The target is a GatB/YqeY domain-containing protein, or possibly one domain of it.

Target sequence: MRETITKALREAQKAQDKERTSTLRMINAAIQDRDIANRGAGKDAASSEEILQILTKLVKQREESAKAYEEGGRAELAAKERSEIAIIREYLPQQMDEAQTRDAIAKAVAETGAASVKDMGKVMAYLKERYTGQLDFGKASGLIKEMLS

Its binding site is mostly helical, combining a nonpolar patch with lysine-rich surroundings. The starting design is a 90-residue minibinder.

Starting sequence: SHRAKELAEIFLGLAGAFAVILDGVDQDILAEVKEAMAKVEKEPSVETFEGAYKVMEKGKEAYIKNPGTPNHLDWIIEEVEKLIEEYRAQ

Predicted starting complex, target first:
Amino acid sequence: MRETITKALREAQKAQDKERTSTLRMINAAIQDRDIANRGAGKDAASSEEILQILTKLVKQREESAKAYEEGGRAELAAKERSEIAIIREYLPQQMDEAQTRDAIAKAVAETGAASVKDMGKVMAYLKERYTGQLDFGKASGLIKEMLS
Amino acid sequence: SHRAKELAEIFLGLAGAFAVILDGVDQDILAEVKEAMAKVEKEPSVETFEGAYKVMEKGKEAYIKNPGTPNHLDWIIEEVEKLIEEYRAQ
């Protein structure tokens, strides 16, 4: 993952693609911040899973900004945010819809033996291990509560 | 007691789910949540549950940055409050 992003940054710079270069630099800086934080906690450099979490966060932040700009009548700023989202998503796996998320939760419940809300942690850990970067864990938690209630 | 032990396990499960949702939002607060969970696991008590609850509230504030953003954390925090009250009754 890290090597792919580094290569993409070099290629964007060679192509003089200013927006792509700027977005990839931001991604790289966020990965480096995680590396620094991990080193302070006695951990290894950011893993591929941690990089996927970083990318997911960057998308969420930009989705929130785009929504706010659009509600504020700033369509050109919203479009800029969405253009950056598209670049970041090139390095994320395909996103799951609600039906796919419900199917994944059903599998996780079956595989972990979850029976009630007390098993929420097991189900979430199962999903995080397999679907990081593919689903919204906030939304997933509500669906899990529904299915385990 | 059996119920007190069960409540601590449910608490840690809910806090673990909270930590998964919070991951990627604020690494310092995530570290605080994980530290609070470790304290609950080592010494389950009203004091350690309340400490974790305070950090989770702080984490919720960091999670919701825009007005009207869906708050997926409220139900977890509500369940944690119920568990603390039941634990006090032990």
């Amino acid at each position: 993952m890290r090597e792919t992003i580094t290569k993409a940054l070099r290629e964007a710079q060679k192509a003089q693609d200013k927006e792509r270069t700027s977005t990839l630099r931001m991604i790289n800086a966020a990965i480096q911040d995680r590396d620094i934080a991990n080193r302070g906690a006695g951990k290894d450099a950011a893993s591929s899973e941690e990089i996927l979490q970083i990318l997911t966060k960057l998308v969420k932040q930009r989705e929130e900004s785009a929504k706010a700009y659009e509600e504020g009548g700033r369509a050109e700023l919203a479009a800029k945010e969405r253009s950056e989202i598209a670049i970041i998503r090139e390095y994320l796996p395909q996103q799951m819809d609600e039906a796919q998320t419900r199917d994944a939760i059903a599998k996780a419940v079956a595989e972990t033996g979850a029976a009630s809300v007390k098993d929420m942690g097991k189900v979430m850990a199962y999903l995080k291990e397999r679907y990081t970067g593919q689903l919204d864990f906030g939304k997933a938690s509500g669906l899990i509560k529904e299915m385990l209630s | 007691s059996h119920r007190a032990k069960e409540l601590a396990e449910i608490f840690l499960g809910l806090a673990g789910a909270f930590a998964v949702i919070l991951d990627g939002v604020d690494q310092d607060i995530l570290a605080e949540v994980k530290e609070a969970m470790a304290k609950v696991e080592k010494e389950p008590s009203v004091e350690t549950f309340e400490g974790a609850y305070k950090v989770m509230e702080k984490g919720k504030e960091a999670y919701i940055k825009n007005p009207g953003t869906p708050n997926h954390l409220d139900w977890i925090i509500e369940e944690v409050e119920k568990l603390i009250e039941e634990y006090r009754a032990q």

On binder helix 1, A17, V20 and I21 cover the patch formed by target M120, M124, F137 and G138. From helix 4, H72 rests against target G138 and K139, and W75 against target M120, S141 and K145. All structures and effects on binding are computed rather than measured. Each candidate carries two binder mutations and is compared with its parent, the best design so far.

## Candidate 1: Q27E and P67K

Binder Q27, on helix 2, lies against target R34, while loop residue P67 has no stable partner. For this variant, predicted binding persists essentially unchanged. E27 forms a salt bridge with target R34, and the new lysine grazes target K57, K60, Q61 and E64, apparently without net benefit.

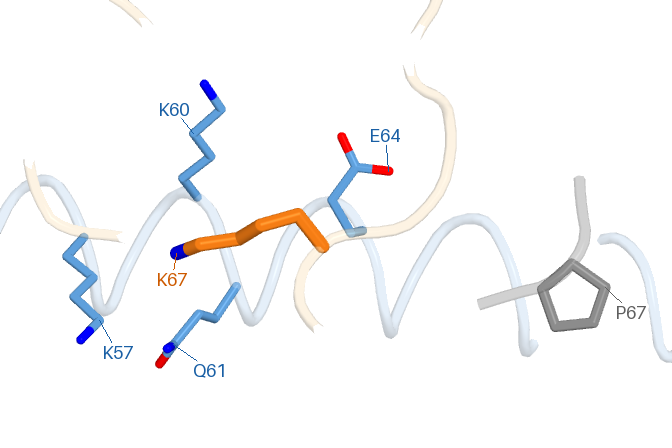
P67K near target K57, K60, Q61 and E64 (blue), with the old side chain (gray) overlaid on the pose of the new (orange). The close-ups each come from a single predicted structure, whose polar contacts are dashed; the text goes by what most predictions agree on, which may be fewer bonds.

## Candidate 2: E6Q and I10T

On helix 1, E6 makes no lasting contact and I10 leans on target K118. With these mutations included, the binder is predicted to track the parent closely. Q6 stays free and T10 only brushes target V117 and K118, suggesting that isoleucine's bulk is dispensable.

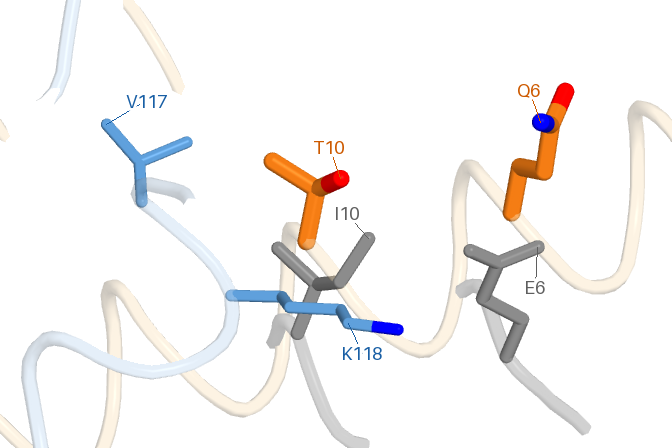
I10T and E6Q with target V117 and K118.

## Candidate 3: I21T and T69K

Binder I21 sits against target M124, F137 and G138, and loop residue T69 grazes target E64. Introducing the pair sharply decreases predicted affinity, and no reliable pose emerges. A smaller, polar threonine plausibly suits the nonpolar patch poorly, although T69K may contribute.

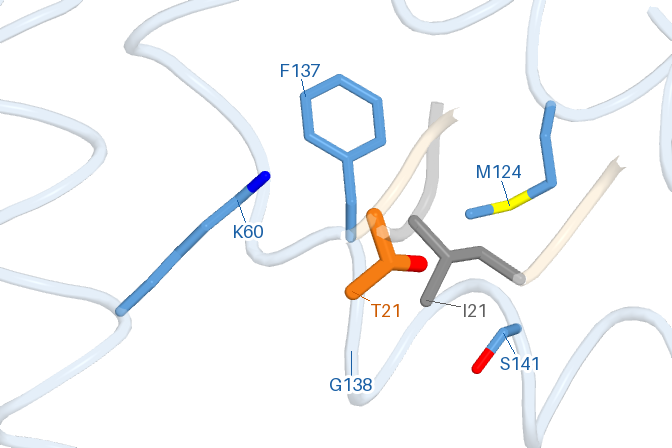
I21T among target M124, F137 and G138.

## Candidate 4: V20G and I76M

Binder V20 contacts target M124, K128 and F137, while I76, on helix 4, skims target S141. One would expect this variant to bind far more weakly than the parent. Its placement is uncertain. Glycine removes a packing side chain and may loosen helix 1, but its effect is not isolated.

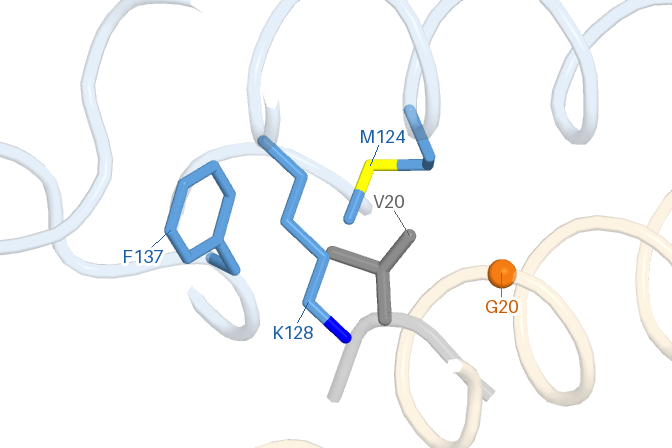
V20G beside target M124, K128 and F137.

## Candidate 5: N66D and H72L

Loop residue N66 lacks a steady partner, and H72 lies over target G138 and K139. If both mutations are made, predicted binding is poorer. The binder cannot be placed confidently. Leucine might fit this surface less well than a flat, polar ring, though either mutation could be responsible.

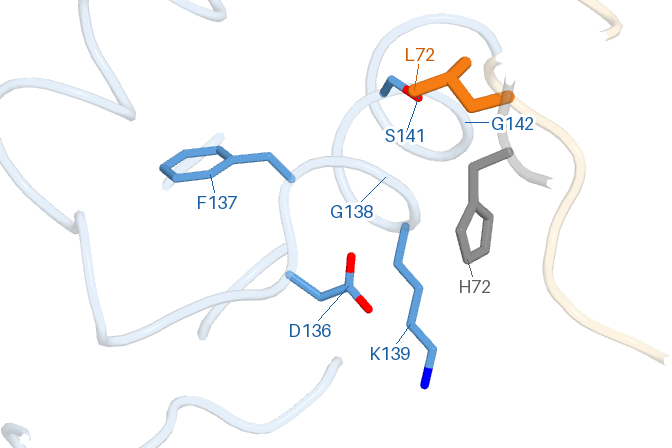
H72L, overlaid on the parent's pose, near target G138 and K139.

## Candidate 6: G24Y and K65R

In the binder's loops, G24 lightly touches target R34 and K57, and K65 has no regular contact. For this variant, modelled binding stays about the same. Y24 reaches target Q53, T56 and K60, and R65 grazes target E64, so added contact need not bring a gain. The starting design remains the parent.

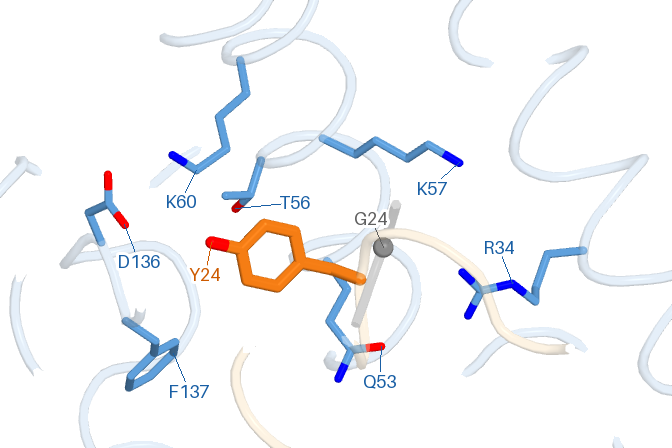
G24Y with target Q53, T56, K57 and K60.

## Candidate 7: I10E and G68D

Binder I10 rests on target K118, while loop residue G68 is unengaged. With both mutations, the binder is predicted to outbind the parent, and it becomes the new parent.

E10 lies against target V117 and K118, where a negative charge may complement the lysine. D68 sits near target E71, a like charge. Elsewhere, binder L14, Y63 and I64 gain contacts with target V117, K60 and E64, respectively, so the benefit may reflect a broader settling of the interface.

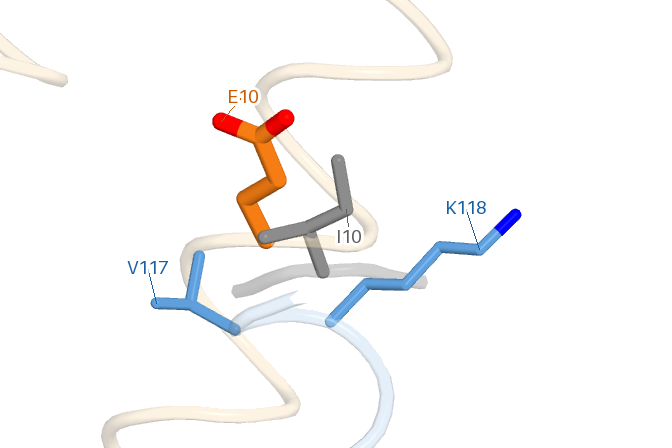
I10E beside target V117 and K118.

## Candidate 8: D23V and V25I

In the loop after helix 1, D23 forms a salt bridge with target K128, and the V25 backbone hydrogen-bonds to target K57. Introducing these mutations greatly decreases computed affinity. I25 keeps the backbone bond, but V23 contacts target Q53 instead, and binder E10, Y63 and I64 lose packing contacts. Removal of the charge pair is a likely cause.

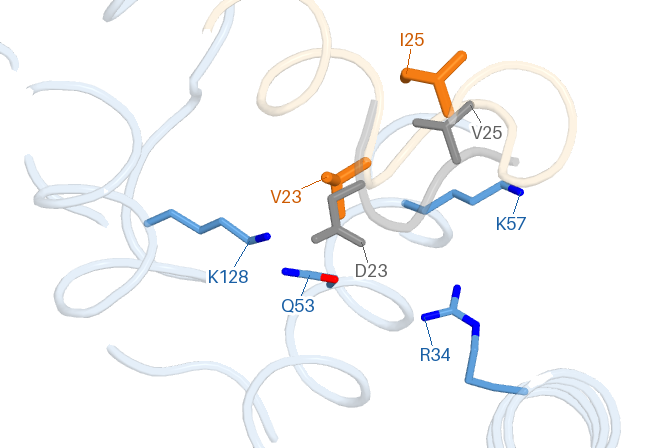
D23V and V25I with target Q53, K57 and K128.

## Candidate 9: L14K and D23S

Binder L14, on helix 1, touches target V117, and D23 pairs with target K128. One would expect much weaker binding than the parent's. No dependable pose is found. Adding a positive charge and removing a negative one could both be unfavorable near the target's lysines.

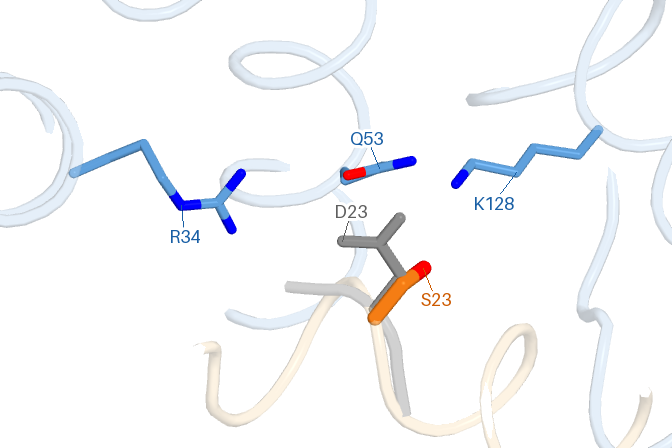
D23S, overlaid on the parent's pose, near target R34, Q53 and K128.

## Candidate 10: V25Y and N66D

Binder V25 holds target K57 through its backbone, while N66 brushes target E64 and A68. If both mutations are made, binding is predicted to be better, and both are carried forward.

Y25 retains the backbone bond and adds packing against target K57 and K60, whose long aliphatic stems can suit an aromatic ring. D66 forms a salt bridge with target K60, despite the like charges of target E63 and D136 nearby. Either mutation may supply the gain. N66D also appears in candidate 5, which casts more suspicion on H72L there.

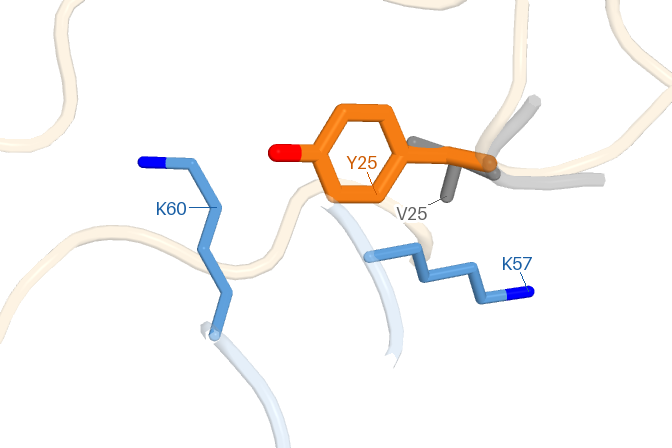
V25Y beside target K57 and K60.

## Candidate 11: E9D and D68E

In the new parent, E9 on helix 1 contacts target K118, and D68 forms a salt bridge with target K67. For this variant, predicted binding deteriorates. D9 keeps its contact, but E68 loses its partner. Both charges are conserved, so side-chain length seems to matter.

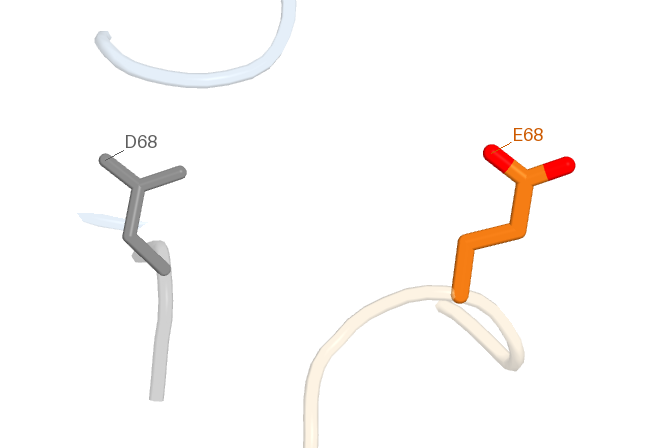
D68E, with the parent overlaid on the new pose and no target residue close enough to draw.

## Candidate 12: I21W and I76V

Binder I21 nestles against target M124, F137 and G138, and I76 just reaches target S141. With this pair included, the binder is expected to underperform the parent by a wide margin. The pose is unresolved. Tryptophan may be too large for the patch, though I76V could share the blame.

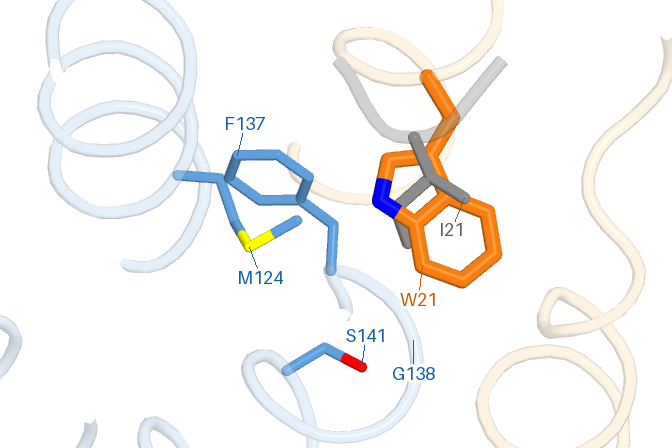
I21W among target M124, F137, G138 and S141.

## Candidate 13: E10F and D23T

Binder E10 contacts target V117, and D23 bridges to target K128. Introducing the mutations strongly decreases predicted affinity. F10 lies against target V117 and K118, binder L14 loses its hold on that valine, and T23 meets target Q53. The missing salt bridge is again a plausible contributor.

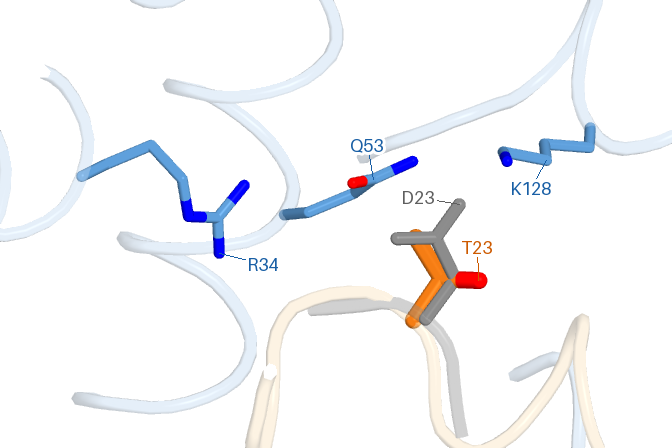
D23T near target R34, Q53 and K128.

## Candidate 14: L14Q and D23E

Binder L14 leans on target V117, and D23 pairs with target K128. One would expect this variant to bind far more weakly. E23 preserves the salt bridge and hydrogen-bonds to target Q53. Q14 bonds to the backbone of target V117, while binder E10 leaves that residue and G13 loses its backbone bond to target G121. Helix 1 may have shifted, a cost that the retained charge apparently cannot offset.

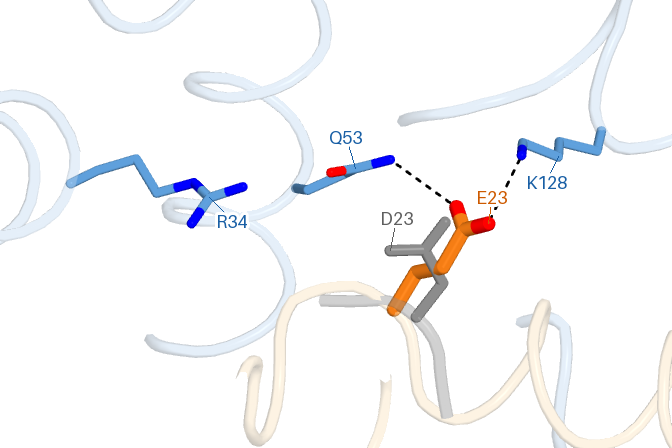
D23E with target R34, Q53 and K128.

## Candidate 15: G13K and A17I

Binder G13 bonds backbone to backbone with target G121, and A17 touches target M120. If both are mutated, computed binding is far poorer, with no trustworthy pose. Larger side chains probably obstruct the close approach of helix 1, although the two effects cannot be separated.

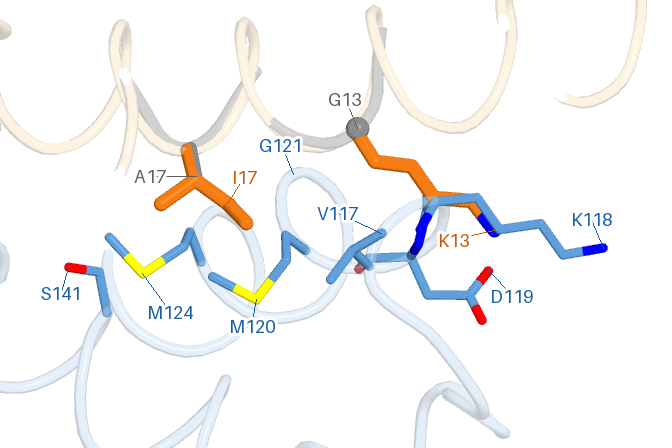
A17I and G13K, overlaid on the parent's pose, near target M120, G121 and M124.

## Candidate 16: L14Q and I76V

Binder L14 contacts target V117, and I76 skims target S141. For this variant, predicted binding deteriorates severely. V76 makes no stable contact, and Q14 again bonds to the backbone of target V117. Binder E10, G13 and A17 lose target V117, G121 and M120, with E10 moving to target K118 and A17 to target M124. The resemblance to candidate 14 suggests that L14Q displaces helix 1.

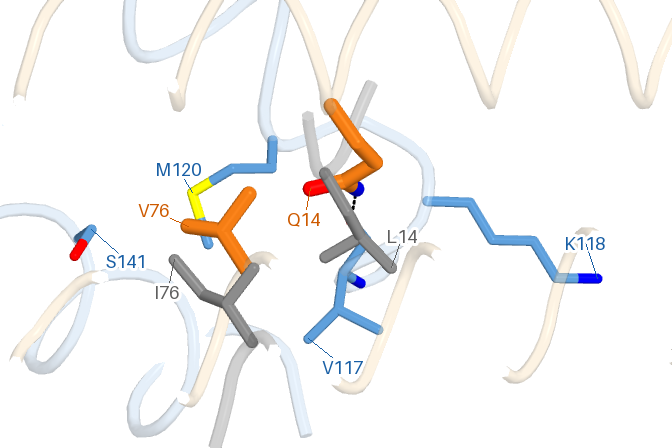
L14Q and I76V with target V117, K118, M120 and S141.

## Candidate 17: E10R and G24A

Binder E10 rests on target V117, while G24 grazes target R34, Q53 and K57. With these mutations, the binder is predicted to fall far short of the parent. R10 keeps the valine contact, A24 meets target Q53, and binder T69 gains a hydrogen bond to target K67. These contacts do not explain the decline; repulsion from target K118 or loop strain might.

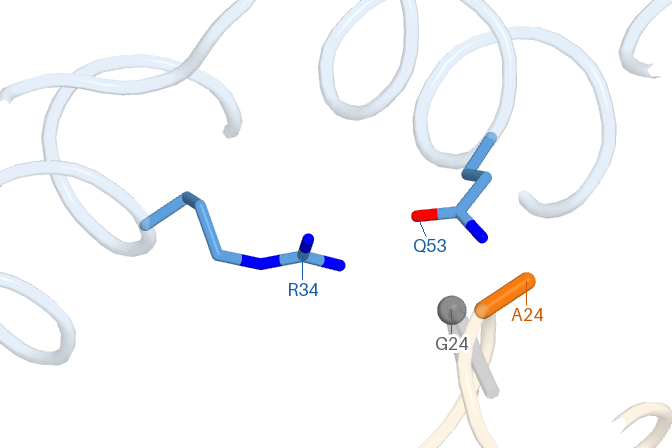
G24A beside target R34 and Q53.

## Candidate 18: E10S and P67L

Binder E10 contacts target V117, and P67 now lies against target E63 and K67. Introducing the pair decreases modelled affinity. S10 scarcely reaches target V117 and K118, L67 settles on target K60 and Q61, and binder Q27 loses target R34. Reduced helix packing or a repositioned loop could be responsible.

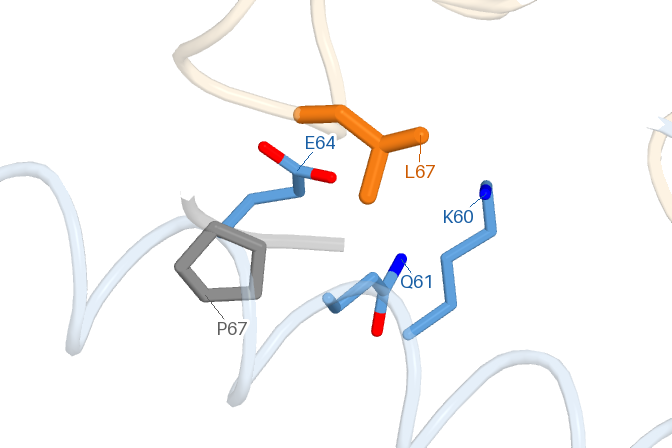
P67L near target K60, Q61 and E64, with the parent overlaid on the new pose.

## Final design and target preferences

The best design is candidate 10, which carries I10E, V25Y, N66D and G68D. It is predicted to bind far better than the starting design, with a confidently modelled interface.

Final sequence: SHRAKELAEEFLGLAGAFAVILDGYDQDILAEVKEAMAKVEKEPSVETFEGAYKVMEKGKEAYIKDPDTPNHLDWIIEEVEKLIEEYRAQ

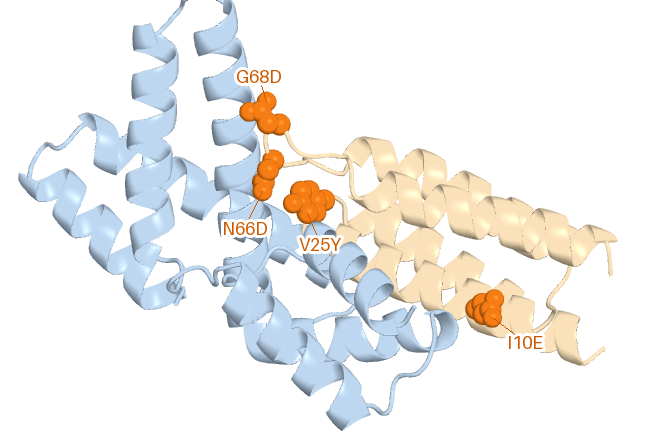
The final complex, with the target pale blue, the binder pale orange and side chains that differ from the start as orange spheres.

The predictions favor a closely seated helix 1, with small residues at binder positions 13 and 17, leucine at 14 against target V117, and medium-sized aliphatic side chains at 20 and 21 over target M124 and F137. Binder H72 and W75 extend this surface, although W75 is never varied.

Around that core, they favor glutamate at binder position 10, tyrosine at 25 against target K57 and K60, and aspartates at 23, 66 and 68 facing target K128, K60 and K67. They disfavor crowding or hollowing out the core, polar replacements for L14, and removing the charge of D23; even exchanges between aspartate and glutamate accompany losses. Because every candidate carries two mutations, each single-position preference remains an inference.